Side-chain changes in a nanobody against a CRM domain-containing protein

The target is a CRM domain-containing protein from Bacillota.

Target sequence: MLNNQDKKYLRGLAQEQSALIQIGKAGLSVNLYESIDLALEAHELIKVSLLKTAPIDAREAAIECAANTHSEVVHIVGRTFVLYRRSKENKLGLKK

Starting nanobody, numbered sequentially along the chain: QVQLQESGGGLVQAGGSLRLSCTTSGFTFSAFAISWFRQAPGEEREFVGAIEGRSGFIDYADSVKGRFTISRDNAKNTFYLQMNSLKTEDTAVYYCARLDFKHSGVLLRVWGQGTQVTVSS

This is the structural model for those sequences.
């Protein structure tokens, strides 16, 4: 579980990122979770955005995605949220 | 097999408080999220807030932030929605819910039966 210092650091990094994954009218799905899982393993820190057609609130989406991908919510702002999960390579170098 | 039961609804004066409970069974408490929704007459169900079971991360709809608090009691497999500073606009049937996957990978939201909250002026 991330401490407050790590969350603050990751939030700063995420400000410069573009959303890698968009949630559309299909909402949450197994295919979405698989995409998030791959992105988390490749990048550890990812930004996800909800399109206007998404049938789910951004806060619900963030919490559900974190639960289903075993990741942590770093930040939720408007229609975007940021997830973090340590990869096997530990690319960002955060300690457990 | 997953079951959700809401309780604690009732009639309360504006400005008052009420605590709802959502008791869960048939699943691992820490492996999922629990959401609270509400539905006023003639409206669609509206997100109120959710808690992530593993990390304890919580967030709320803007309309209830600062007034509503989600908590849990792991020993009782129960989630709570503490509602303070209630307004007539909070009148609704309140539901707890979680997402579950069917065998085919299709998401299914599992709902409790709901509990009526009526806020009178």
């Amino acid at each position: 579980m991330l401490n407050n210092q790590d969350k603050k650091y990751l939030r700063g990094l995420a400000q410069e990122q573009s959303a890698l994954i968009q949630i559309g009218k299909a909402g949450l799905s197994v295919n979405l979770y698989e995409s998030i899982d791959l992105a988390l393993e490749a990048h550890e820190l990812i930004k996800v955005s909800l399109l206007k057609t998404a049938p789910i609130d951004a806060r619900e989406a963030a919490i559900e995605c974190a639960a289903n991908t075993h990741s942590e919510v770093v930040h939720i702002v408007g229609r975007t949220f940021v997830l973090y999960r340590r990869s096997k390579e530990n690319k960002l170098g955060l300690k457990k | 097999q997953v079951q959700l039961q809401e309780s604690g609804g009732g009639l309360v004066q504006a400005g008052g408080s009420l605590r709802l409970s959502c008791t869960t069974s048939g699943f691992t408490f820490s492996a999922f999220a629990i959401s609270w929704f509400r539905q006023a007459p003639g409206e669609e169900r509206e997100f109120v807030g959710a808690i992530e079971g593993r990390s304890g991360f919580i967030d709320y709809a803007d309309s209830v932030k600062g007034r509503f608090t989600i908590s849990r009691d792991n020993a009782k497999n129960t989630f709570y929605l503490q509602m303070n500073s209630l307004k007539t606009e909070d009148t609704a049937v309140y539901y707890c819910a979680r997402l579950d996957f069917k065998h085919s990978g299709v998401l299914l939201r599992v709902w409790g039966q709901g509990t009526q909250v009526t806020v009178s002026s």

All structures and outcomes here are computed predictions, and no binding has been measured.

The first mutant is p.Leu99Arg, in the binder's CDR3, where leucine rests against target Glu64. It scores far above the starting nanobody and becomes the working design. Arg99 keeps that contact, reaches target Leu28 and forms a salt bridge with target Glu60. Further along the loop, binder Gly105 and Leu107 gain backbone-to-backbone hydrogen bonds with target Val30 and Leu28, respectively. A positive side chain probably suits the two glutamates much better than a hydrocarbon does.

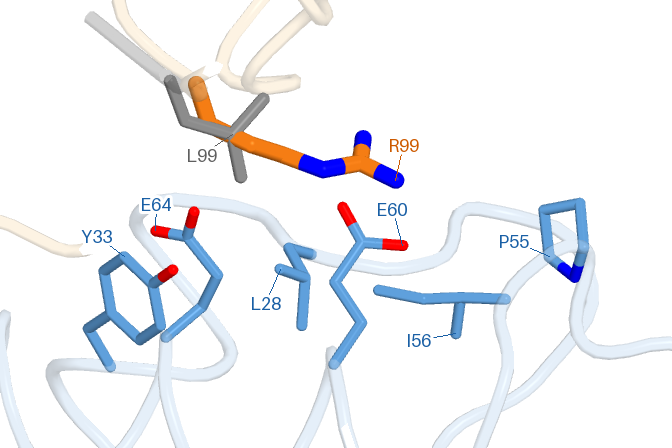
The p.Leu99Arg change, with the old side chain in gray, the new one in orange and target residues, including Leu28, Glu60 and Glu64, in blue. In every panel, a dashed line is a polar contact in that particular model; the text follows the consensus of the predictions, so the two can differ.

In CDR1, p.Ala33Ser adds a hydroxyl to an alanine lying against target Ile63 and Glu64. The mutant scores far below the working design, so alanine stays. No reliable binding arrangement is predicted, but one possibility is that the hydroxyl is buried without a hydrogen-bond partner.

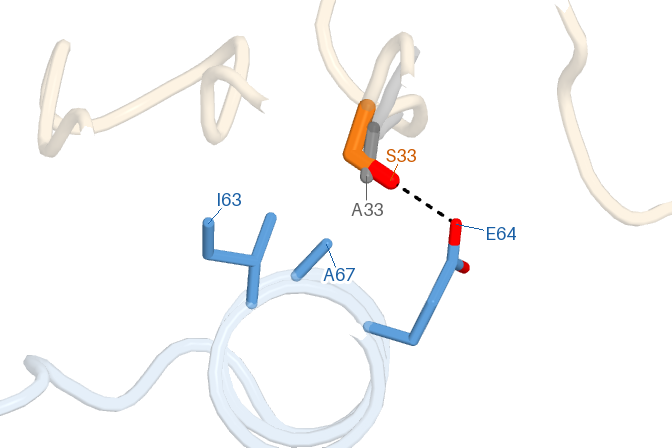
The p.Ala33Ser change beside target Ile63, Glu64 and Ala67.

The double mutant p.Glu52Phe/p.Ser55Trp puts two aromatic residues into CDR2, where Glu52 touches target Ile63, Ala66 and Ala67, and Ser55 touches target Met1. It scores far below the working design, and its position on the target is uncertain. The rings may be too bulky, though the two effects cannot be separated.

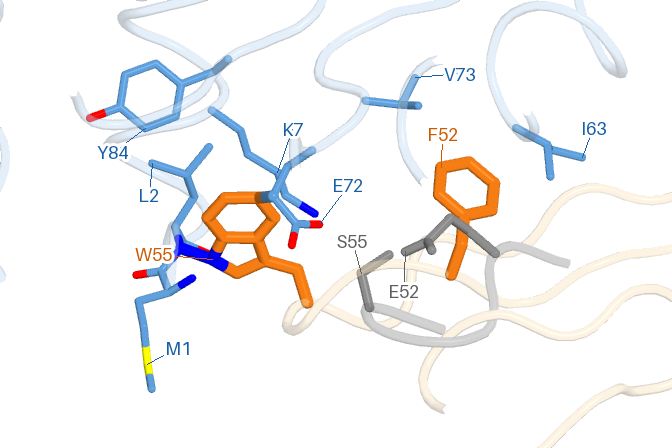
The p.Glu52Phe/p.Ser55Trp changes, with target residues including Met1, Ile63 and Val73.

Also in CDR2, p.Arg54Lys exchanges one positive residue for another at a contact with target His70. This mutant lands far below the working design, without a dependable model of the complex. Charge alone appears insufficient here, perhaps because lysine lacks the flat guanidinium group that arginine offers for packing and hydrogen bonding.

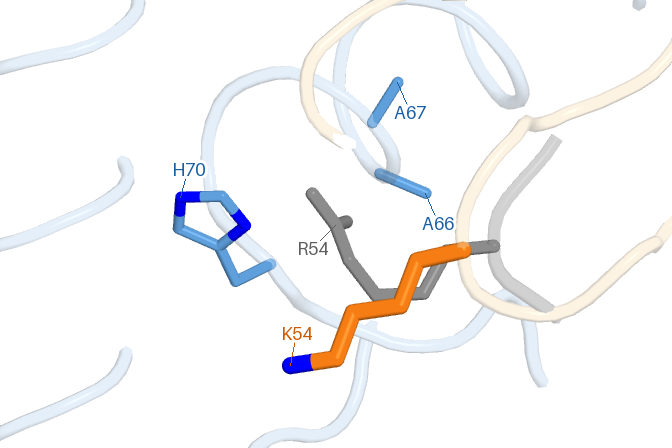
The p.Arg54Lys change near target Ala66, Ala67 and His70.

With p.Phe57Val, a small branched side chain replaces the CDR2 ring that covers target Ile63, Val73 and Ile76. The result is far below the working design, and the binder cannot be placed with confidence. Valine is hydrophobic too, but is probably too short to span this patch of helix and strand.

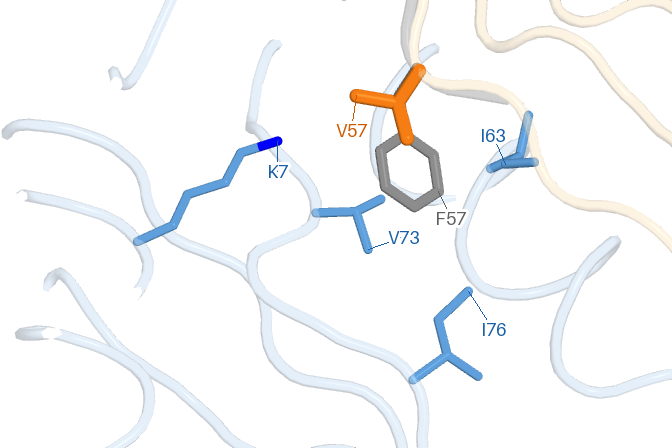
The p.Phe57Val change laid onto the working design's pose, with target Ile63, Val73 and Ile76.

The change p.Arg109Tyr replaces a CDR3 arginine that forms a salt bridge with target Glu60. The mutant scores far below the working design and yields no trustworthy complex. Neutral tyrosine cannot supply the charge pair, which is the likely cost.

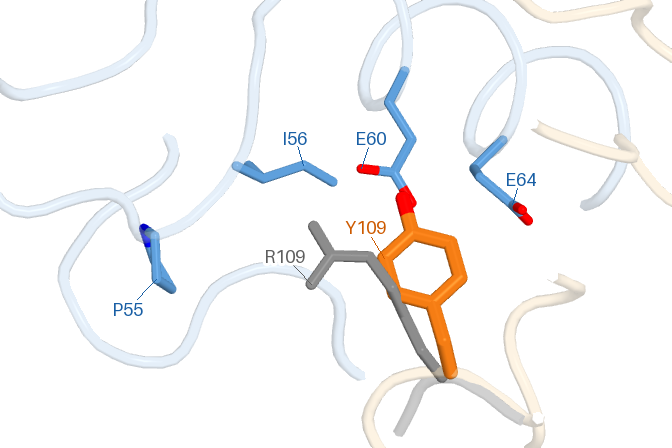
The p.Arg109Tyr change laid onto the working design's pose, near target Glu60 and Glu64.

Nearby, p.Leu107Ser alters a residue that touches target Ser29 and Tyr33 while its backbone hydrogen-bonds to that of target Leu28. This mutant scores above the working design and takes its place. Ser107 keeps the backbone bond and now lies against Leu28. Binder Phe101 gains contacts with target Val30 and Tyr33, while binder Lys102 leaves Val30. The smaller side chain may give the phenylalanine ring room to settle.

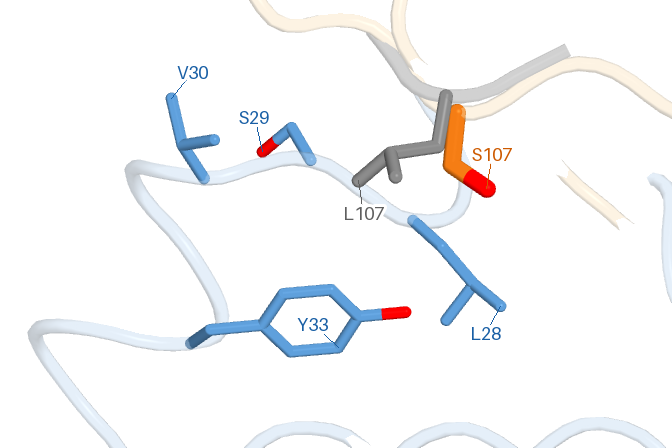
The p.Leu107Ser change among target Leu28, Ser29, Val30 and Tyr33.

The mutant p.Ser55Thr/p.Leu108Glu changes a CDR2 serine touching target Met1 and a CDR3 leucine with no lasting target contact. It scores above the working design, and both changes are carried forward. Thr55 still touches Met1 and Glu108 finds no regular partner on the target, so the contacts do not explain the gain. Neither change can be credited alone.

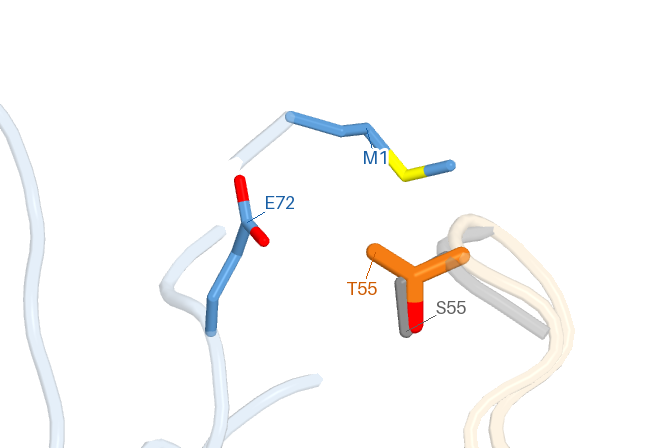
The p.Ser55Thr change with target Met1 and Glu72.

In CDR2, p.Asp59Asn neutralizes an aspartate that sits against the target's Arg59. The mutant comes out far below the working design. Asn59 still touches that arginine, adds a hydrogen bond to its backbone and reaches target Ile63, but binder Phe57 loses target Ile76. The added contacts apparently cannot make up for removing a negative charge beside arginine and disturbing the neighboring ring.

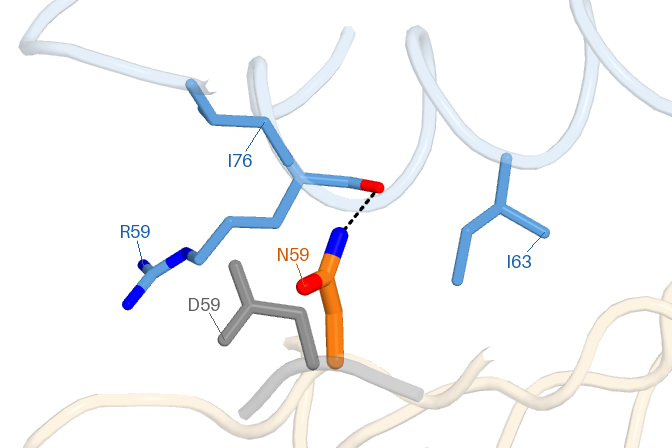
The p.Asp59Asn change beside target Arg59, Ile63 and Ile76.

The change p.Arg54Trp replaces the arginine that, in the current working design, touches target His70 and hydrogen-bonds to the backbone of target Ser71. It scores below that design, so arginine remains. Trp54 lies against both residues and bonds to the His70 backbone instead. Binder Asp59 gains a salt bridge with target Arg59, while binder Glu52 loses target Ala67. Taken with the lysine mutant, this suggests that the site prefers arginine's combination of flat shape, charge and hydrogen-bond donors.

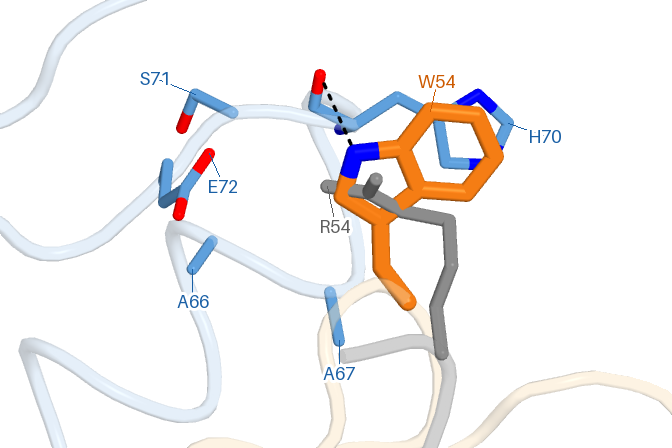
The p.Arg54Trp change with target Ala67, His70 and Ser71.

Back in CDR3, p.Ser107Met lengthens the residue that touches target Leu28 and pairs with its backbone. The mutant falls below the working design. Met107 keeps both interactions and extends to target Ser29 and Tyr33, as leucine does, while binder Phe101 loses Tyr33. A larger side chain here seems to compete with the ring for the same surface.

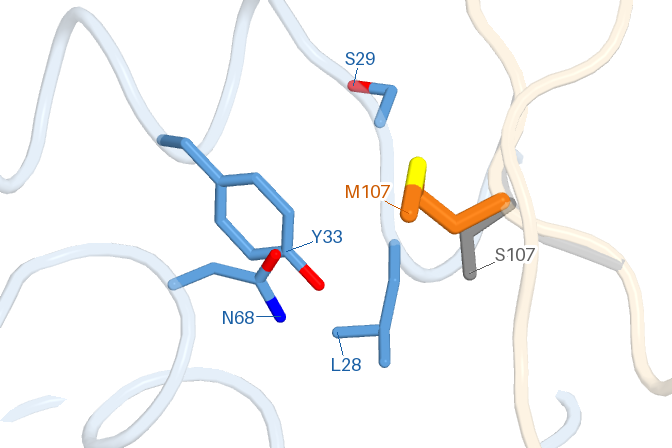
The p.Ser107Met change near target Leu28, Ser29 and Tyr33.

With p.Glu52Leu, a hydrophobic residue replaces the CDR2 glutamate lying along target Ile63 and Ala67. This scores far below the working design. Leu52 only grazes target Ile63, Ala66 and Ala67. Although these neighbors are nonpolar, branched leucine may fit them less well than the longer, flexible glutamate.

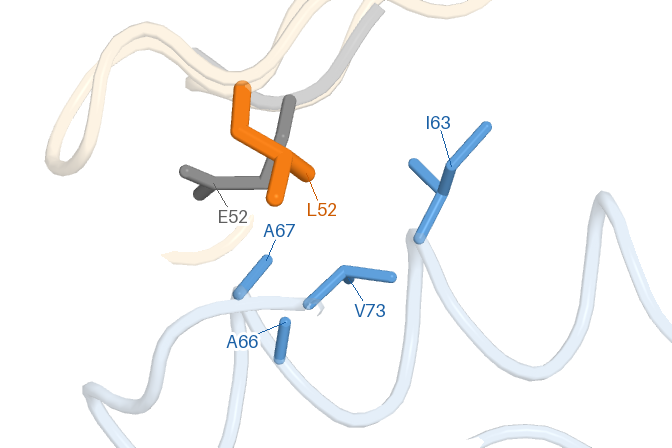
The p.Glu52Leu change beside target Ile63, Ala66 and Ala67.

The pair p.Glu52Asp/p.Ser107Val shortens the acid touching target Ile63 and Ala67 and puts a branched residue at the contact with target Leu28. Together the changes score below the working design. Asp52 retains Ala67 but not Ile63, although binder Ala33 and Arg54 gain contacts on the same helix. Val107 loses the backbone bond to Leu28 and spreads onto target Ser29 and Tyr33, and binder Phe101 again leaves Tyr33. Either change, or both, could be responsible.

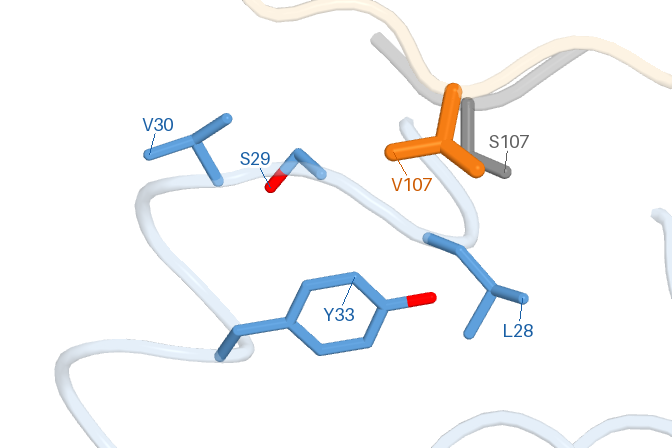
The p.Ser107Val change among target Leu28, Ser29, Val30 and Tyr33.

The change p.Arg99Leu restores the starting residue where arginine touches target Leu28 and Glu64 and pairs with target Glu60. The mutant scores far below the working design. Leu99 still contacts Leu28 and Glu64, which points to the missing salt bridge as the likely main cause.

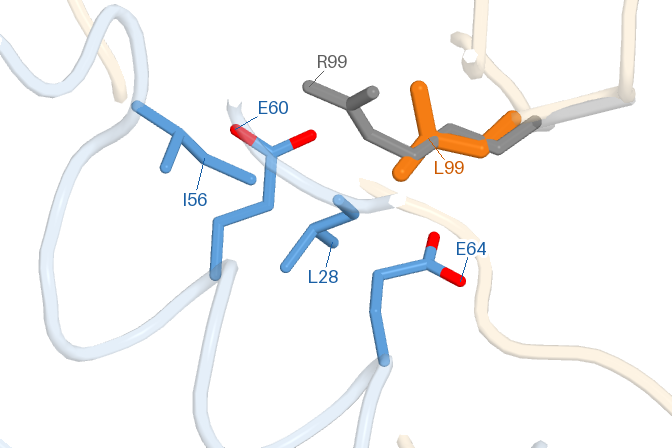
The p.Arg99Leu change with target Leu28, Glu60 and Glu64.

In p.Glu52Ser, a small polar residue takes the glutamate's place against target Ile63 and Ala67. The outcome is far below the working design, with no convincing placement of the binder. Serine, like leucine, lacks both glutamate's reach and its charge. Both may matter, though the contacts reveal no partner for the charge.

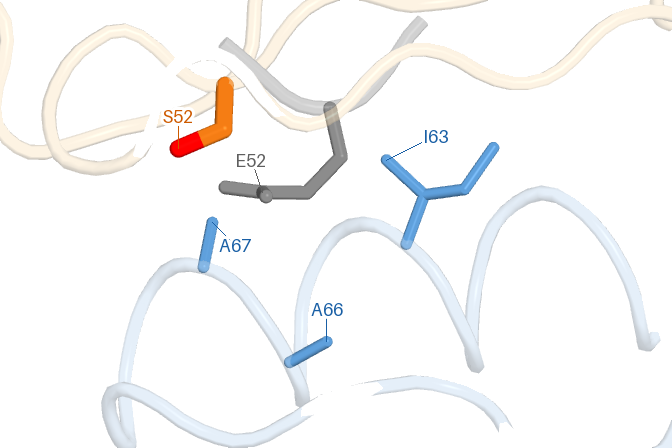
The p.Glu52Ser change near target Ile63, Ala66 and Ala67.

In CDR1, p.Ser35Glu replaces a serine that just brushes target Glu60. It scores far below the working design, and the predicted complex is unreliable. A longer, negative side chain would probably crowd and repel that glutamate.

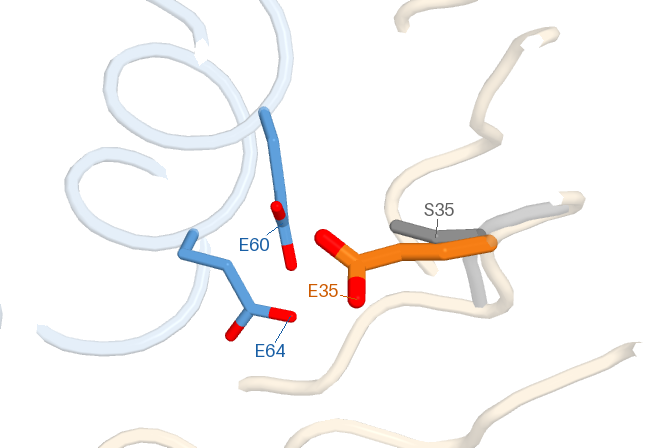
The p.Ser35Glu change laid onto the working design's pose, with target Glu60 and Glu64.

The best design of the series carries p.Ser55Thr/p.Leu99Arg/p.Leu107Ser/p.Leu108Glu. It scores far above the starting nanobody, and its interface is predicted with confidence.

Final sequence: QVQLQESGGGLVQAGGSLRLSCTTSGFTFSAFAISWFRQAPGEEREFVGAIEGRTGFIDYADSVKGRFTISRDNAKNTFYLQMNSLKTEDTAVYYCARRDFKHSGVSERVWGQGTQVTVSS

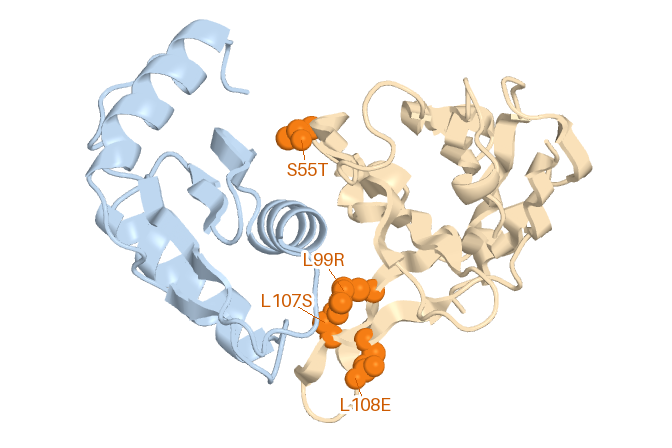
The whole final complex, with the target in pale blue, the binder in pale orange and the side chains that differ from the start as orange spheres.

Against this target, the predictions favor a binder that matches the charges along one helix. Target Glu60 takes salt bridges from binder Arg99 and Arg109, with framework Phe37 and Phe47, neither varied here, packed against it. The adjacent target Arg59 is met by acids, touching binder Asp59 and forming a salt bridge with binder Asp62.

In CDR2, the predictions favor a large hydrophobic ring at position 57 over target Ile63, Val73 and Ile76, glutamate at 52 along target Ile63 and Ala67, and arginine at 54 beside target His70 and Ser71. In CDR3, they favor backbone pairing of positions 105 and 107 with target Val30 and Leu28, and a small serine at 107 that appears to leave target Tyr33 to binder Phe101. Binder Thr55 and Glu108 are supported only as a pair.

The predictions argue against a hydroxyl at binder position 33, an acid at 35, a larger hydrophobic residue at 107 and loss of charge at 59, 99 or 109. Even exchanges that look conservative, such as lysine for Arg54 or asparagine for Asp59, carry a large predicted cost.